Designing a minibinder against YjbR

Our target is the YjbR protein from Streptosporangiaceae.

The target sequence: MTDTNHRTAMVKGLHDLAAFLEANPKVPVPRHGVTILYFPKRDTDAEMIIEVDRIATLLGTVTDPDDLVHGHYKACLAFGPVSYEALAILAARRAQHEADVSYSGCVVPDTTNAL

The starting binder: SEELRIDIRIDGRRATVSFVDRPDRPVTLEIEELQIQPTDAPNILIANLVLRVDGREVFLKADAAQLSADGRRYRLRPYEISPEDRRILERALQ

Co-folded model of the target and the binder:
């Protein structure tokens, strides 16, 4: 999937950024942290869940079944405020999102007073 | 498990927040930080949002849709918030 050159460049970039921030303490950092997002290859919900479960095993973490209430399936490993998150946005949430966007753009949208 | 039943609409540096079932009772909150990331889905974004609520900072993650071409307006559906931050936010929406 990712070639060795790309993976190496990603890892080097993260190391270099960390060193830069340490050496330049006046450069601000995000207030609550940073999440590096990884998305499994788009597929059926079952296939995306399998891939997230595989990644959870590699991370040494567990998934949170409460995420399914929100139409998500994820595995997360945190290093303080910095985290790596494998995230699958499941079909029902994708469909809900499309419906929500369509509703927000109604044919005759009222302005601020309608909300 | 508990579904987050909160709607958030962003316009620039301000967020209009309400319970989904009470859209006529929004609260306007200041945004301290917003990070937007693309996803593998064409029109879904992920948002990390920090809101100022009664002198405290509330952190949440949401999936999001961009509502304006200039990137100032978004609609967010939260999916992750700590129990304490949820309590603070929900109290402010009462």

Every structure here is modelled, and every effect on binding is a computed judgment of that model's interface, not a measurement.

We begin with L4M on the binder, and computed binding stays about level. The leucine sits in a loop and only grazes the target's H70. Methionine, another flexible, nonpolar side chain, does the same, so the starting design remains the running best.

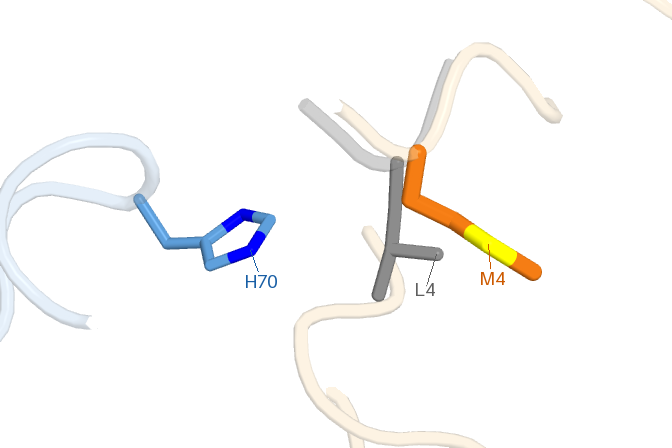
The binder's L4M change, with the old side chain in gray, the new one in orange and the target's H70 in blue. In every panel, a dashed line is a polar contact in that particular model; the text goes by what most predictions agree on, which may be fewer bonds.

Next comes N43E, and the predicted effect is neutral. This loop asparagine hydrogen bonds to the target's E98 and, through its own backbone, to the target's H97. Glutamate keeps only the backbone bond. Salt bridges appear elsewhere, from binder D40 to target R94 and from binder R75 to target D100, but bring no net gain.

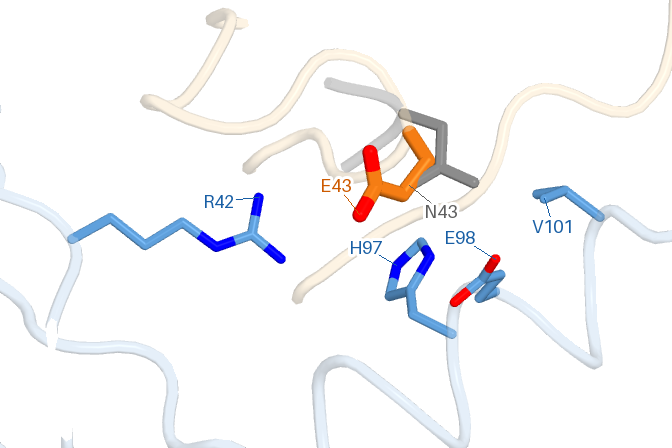
N43E on the binder, beside target residues R42, H97, E98 and V101.

One position along the loop, I44S scores about even with the running best. Isoleucine rests against the target's I89, R94 and H97, while the small, polar serine just brushes H97. You might expect that loss of packing to hurt. New hydrogen bonds elsewhere may compensate, but the contacts give no clear answer.

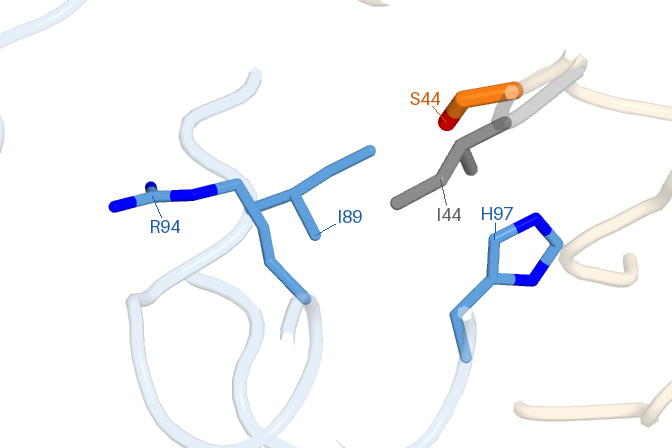
I44S on the binder, with the target's I89, R94 and H97.

Now take T16V and N43P together, which leave computed binding much as it was. Binder position 16, on strand 2, has no lasting contact with the target in either form. Proline at 43 gives up the hydrogen bonds to the target's H97 and E98, which suggests that neither is essential.

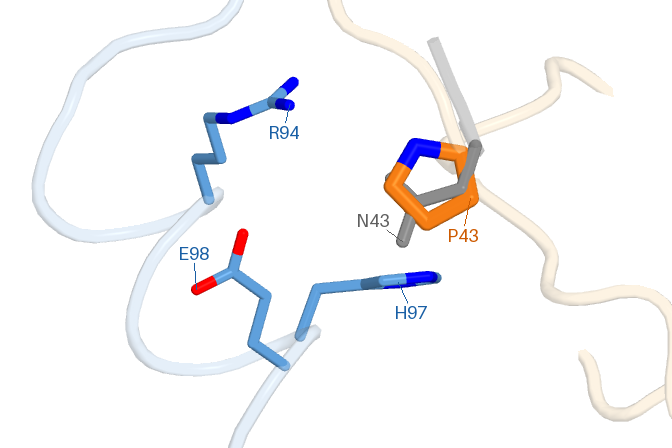
The binder's N43P change, near target residues R94, H97 and E98.

With E33N, we get a comparable predicted binder. On strand 4, the glutamate lies against the target's P30 and R31 and hydrogen bonds to the R31 backbone. The shorter asparagine makes no persistent contact, and binder Q37 also loses its bond to the backbone of target T35. Salt bridges gained at the target's R94 and D100 may offset these losses.

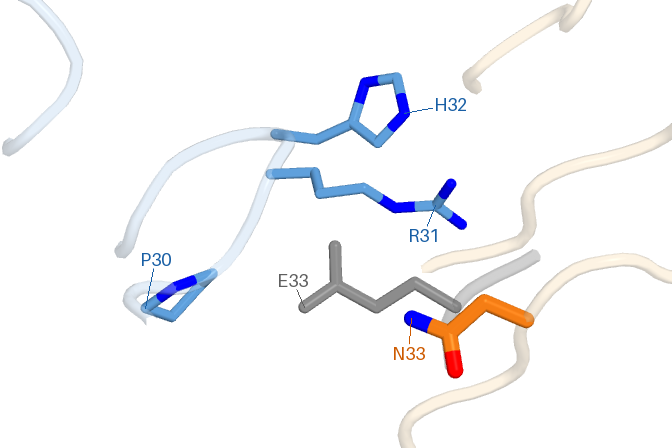
E33N on the binder, alongside the target's P30, R31 and H32.

The next variant pairs D40N with F59L, and the predicted effect is negligible. In the binder's loop, D40 touches the target's F39 and makes a backbone hydrogen bond to its R42. Asparagine stays against F39 but bonds to the backbone of target P40. On strand 6, leucine takes over phenylalanine's contact with the target's H32, so both changes look like even trades.

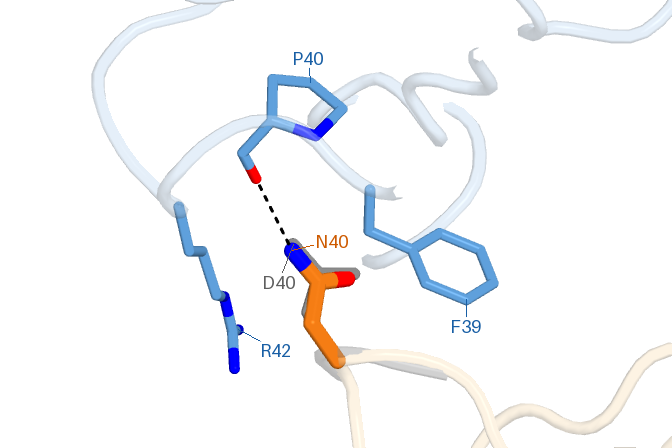
The binder's D40N change, with target residues F39, P40 and R42.

Combining N43G and F59P also scores level with the running best. Glycine keeps the backbone hydrogen bond to the target's H97, which needs no side chain, and drops the bond to its E98. Proline, usually an awkward fit in a strand, loses the contact with the target's H32. Apparently this design depends little on either original side chain.

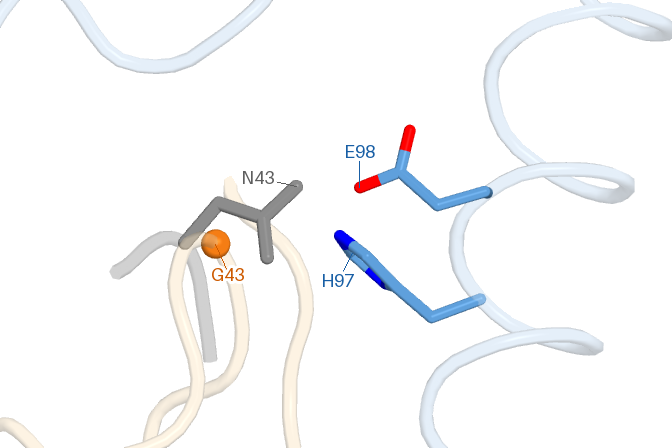
N43G on the binder, next to the target's H97 and E98.

What about F59Y? Computed binding is essentially unchanged. Both rings lean on the target's H32, and tyrosine's added hydroxyl finds no new partner. We are still working from the starting design.

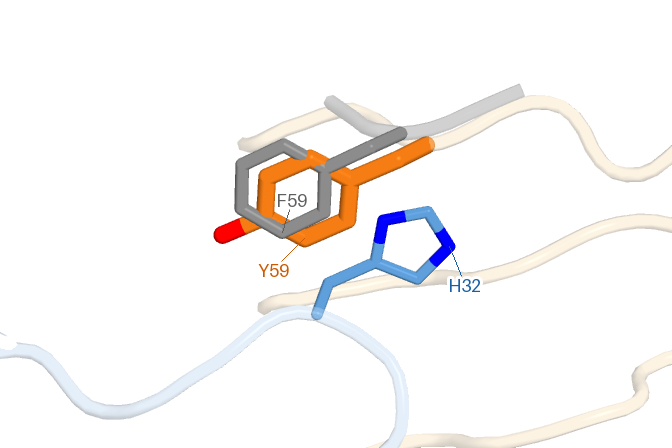
F59Y on the binder, beside the target's H32.

Now consider I44Y, and computed binding goes up by a large margin. Isoleucine meets the target's I89, R94 and H97. Tyrosine keeps I89 and H97, lets go of R94 and adds a hydrogen bond to the target's R93. Since serine here is neutral, a hydroxyl alone seems insufficient. The likely advantage is a broad ring that packs while holding its polar tip farther out. The gain comes even though binder K61 now sits near the target's similarly charged K74. We carry I44Y forward.

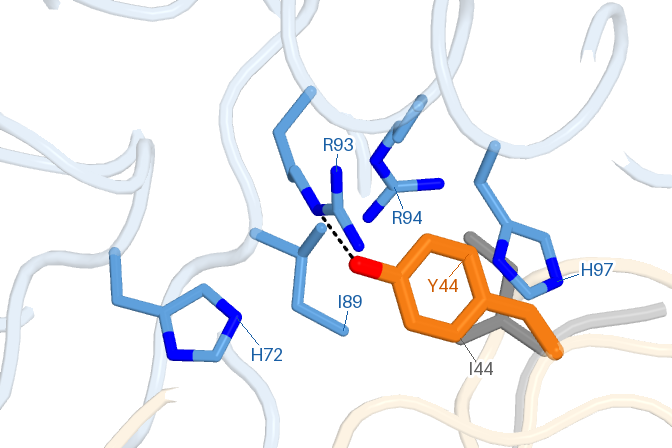
I44Y on the binder, among target residues H72, I89, R93, R94 and H97.

On this new running best, D40N with Y79F has a neutral predicted effect. Binder D40 now has a salt bridge to the target's R94, which asparagine exchanges for a hydrogen bond to the backbone of target P40. On strand 7, phenylalanine sits against the target's H70 and H72 just as tyrosine does, hinting that this hydroxyl is dispensable.

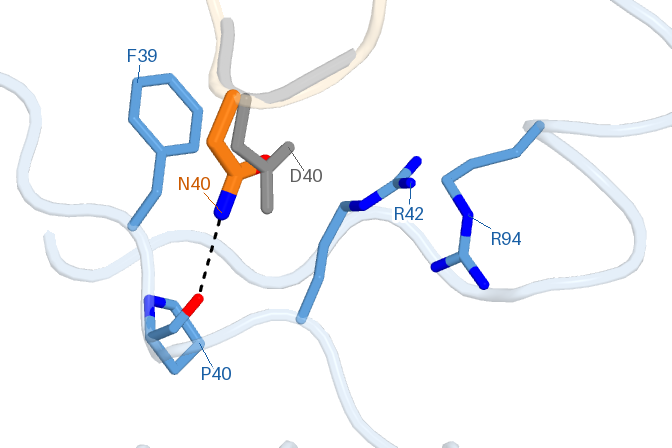
The binder's D40N change, near the target's F39, P40, R42 and R94.

D40N alone scores about the same as the running best. The salt bridge to the target's R94 goes, while asparagine nestles against the target's F39 and R42 and bonds to its P40 backbone. In this pose, neutral contacts seem able to stand in for the charge. We keep the aspartate.

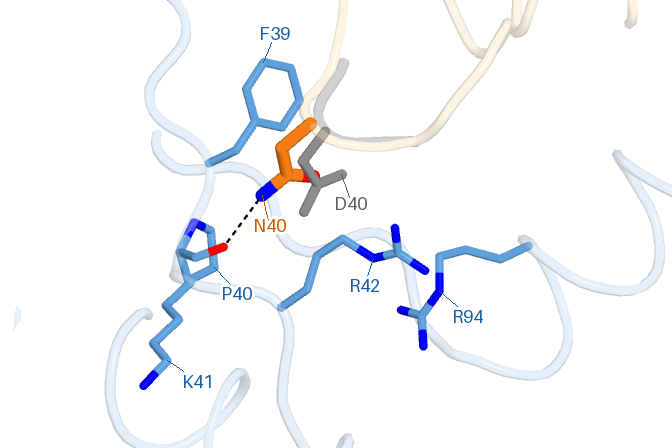
D40N on the binder, with target residues F39, P40, K41, R42 and R94.

Put T39V and D63H together, and we have a poorer predicted binder. Valine preserves the loop's packing with the target's F39 and I89. On strand 6, histidine still hydrogen bonds to the target's H72 and touches its R93, but loses aspartate's salt bridge to that arginine. Elsewhere, binder D40, I46 and E80 lose contacts with target F39, L87 and K74, respectively. The missing negative charge is a plausible cause, though we cannot separate the two changes. Neither is kept.

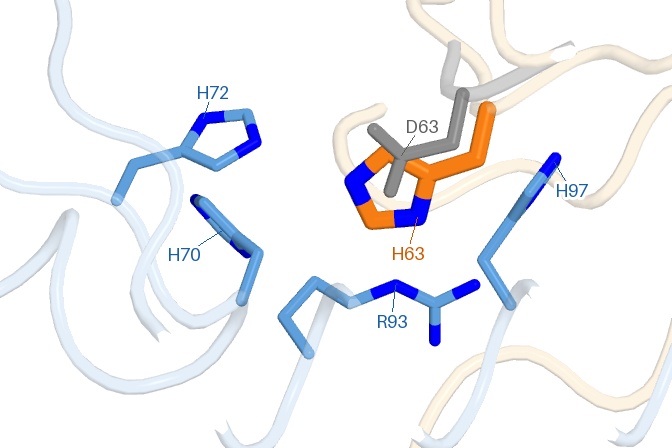
The binder's D63H change, among the target's H70, H72, R93 and H97.

Next we combine A41L with F59L, and the predicted effect is positive. The loop alanine hardly reaches the target's R94, whereas leucine settles against its R42, I89 and R94. Arginine has a hydrocarbon stem beneath its charged tip, so a nonpolar side chain can suit these neighbors. Binder position 59 keeps its contact with the target's H32, the pose shifts, and binder N48 now meets H32 too. The added loop packing is a tempting explanation, but A41L is never tested alone. Both changes join I44Y in the running best.

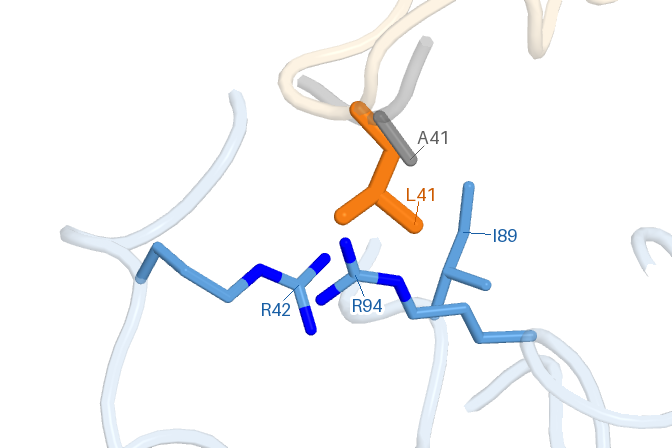
A41L on the binder, with the target's R42, I89 and R94.

We return to D40N in this background, and computed binding goes down. Asparagine again touches the target's F39 and bonds to its P40 backbone. What differs is the aspartate it replaces, which now forms a salt bridge with the target's R42. That pairing appears harder to replace than the earlier one with R94, so a change tolerated in one pose can be costly in another. D40 stays.

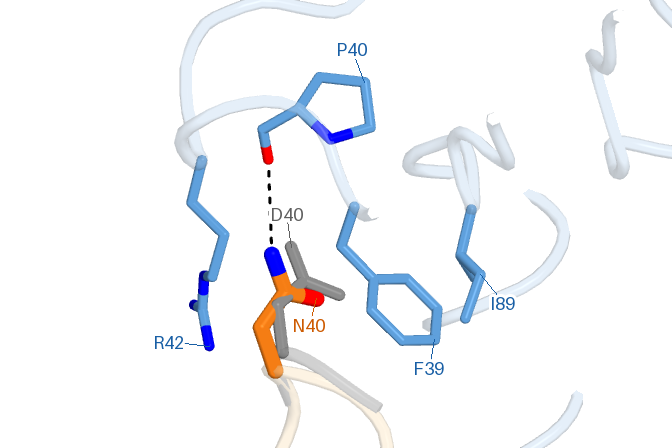
The binder's D40N change, beside target residues F39, P40, R42 and I89.

Over on strand 7, R75S makes no appreciable difference to computed binding. Arginine hydrogen bonds to the backbone of the target's D100, while serine only skims its S104. That bond seems to add little, or its loss is balanced as binder D63 packs against target R93. The running best is unchanged.

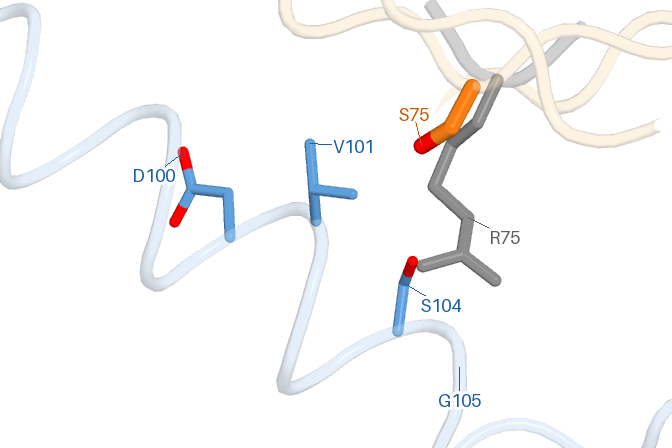
R75S on the binder, near the target's D100, V101, S104 and G105.

On strand 5, N48Q scores above the running best. Asparagine simply rests against the target's H32, while glutamine, one carbon longer, hydrogen bonds to that residue's backbone. Binder E57 also gains a hydrogen bond to H32, and binder E3 and R5 form salt bridges with target R93 and D100. Meanwhile, packing is lost between binder E33 and target R31, and between binder L59 and target H32. The extra reach plausibly helps, though the distant gains may contribute too. We keep the change.

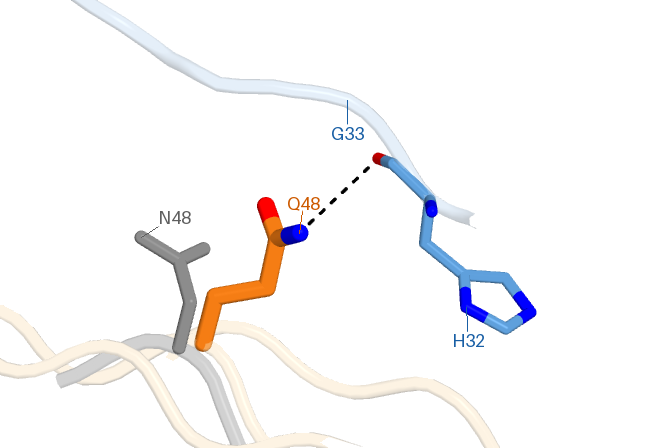
N48Q on the binder, alongside the target's H32 and G33.

That makes the overall best design the one carrying A41L, I44Y, N48Q and F59L. It is a far better predicted binder than the start, and its interface is modelled with confidence.

Its sequence: SEELRIDIRIDGRRATVSFVDRPDRPVTLEIEELQIQPTDLPNYLIAQLVLRVDGREVLLKADAAQLSADGRRYRLRPYEISPEDRRILERALQ

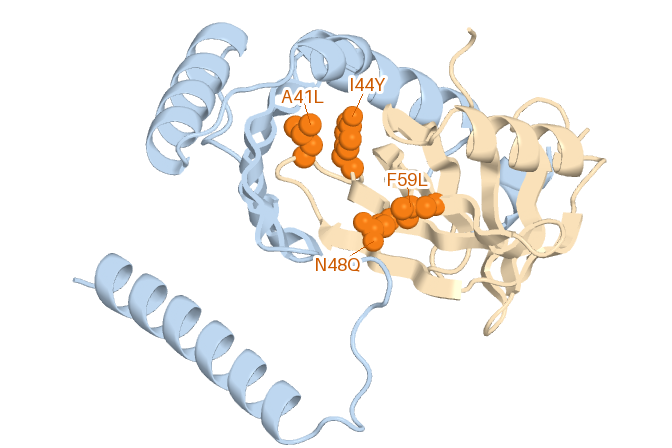
The whole final complex, with the target in pale blue, the binder in pale orange and the side chains that differ from the start as orange spheres.

So what does this target want from a binder? The predictions favor substantial side chains in the loop facing the target's I89, R94 and H97. The clearest case is tyrosine at binder position 44, which still packs against I89 and H97 in the final model, although its hydrogen bond to target R93 is no longer seen. They also favor leucine at binder position 41, at least together with leucine at 59, and a negative charge at 40 once it pairs with the target's R42.

Along the binder's strands, the predictions favor glutamine at 48, long enough to reach the backbone of the target's H32. Aspartate at binder position 63, opposite the target's R93, looks worth preserving. The models also retain binder Q35 and Q37 bonding to the target's backbone, binder I46 against the target's L37 and L87, and an aromatic ring at binder position 79 against the target's H70 and H72, though no variant tests removing these side chains.

The predictions are largely indifferent to the changes tried at binder positions 4, 16, 33, 43 and 75. What they suggest avoiding is T39V combined with D63H, and neutralizing binder D40 when it forms a salt bridge with the target's R42.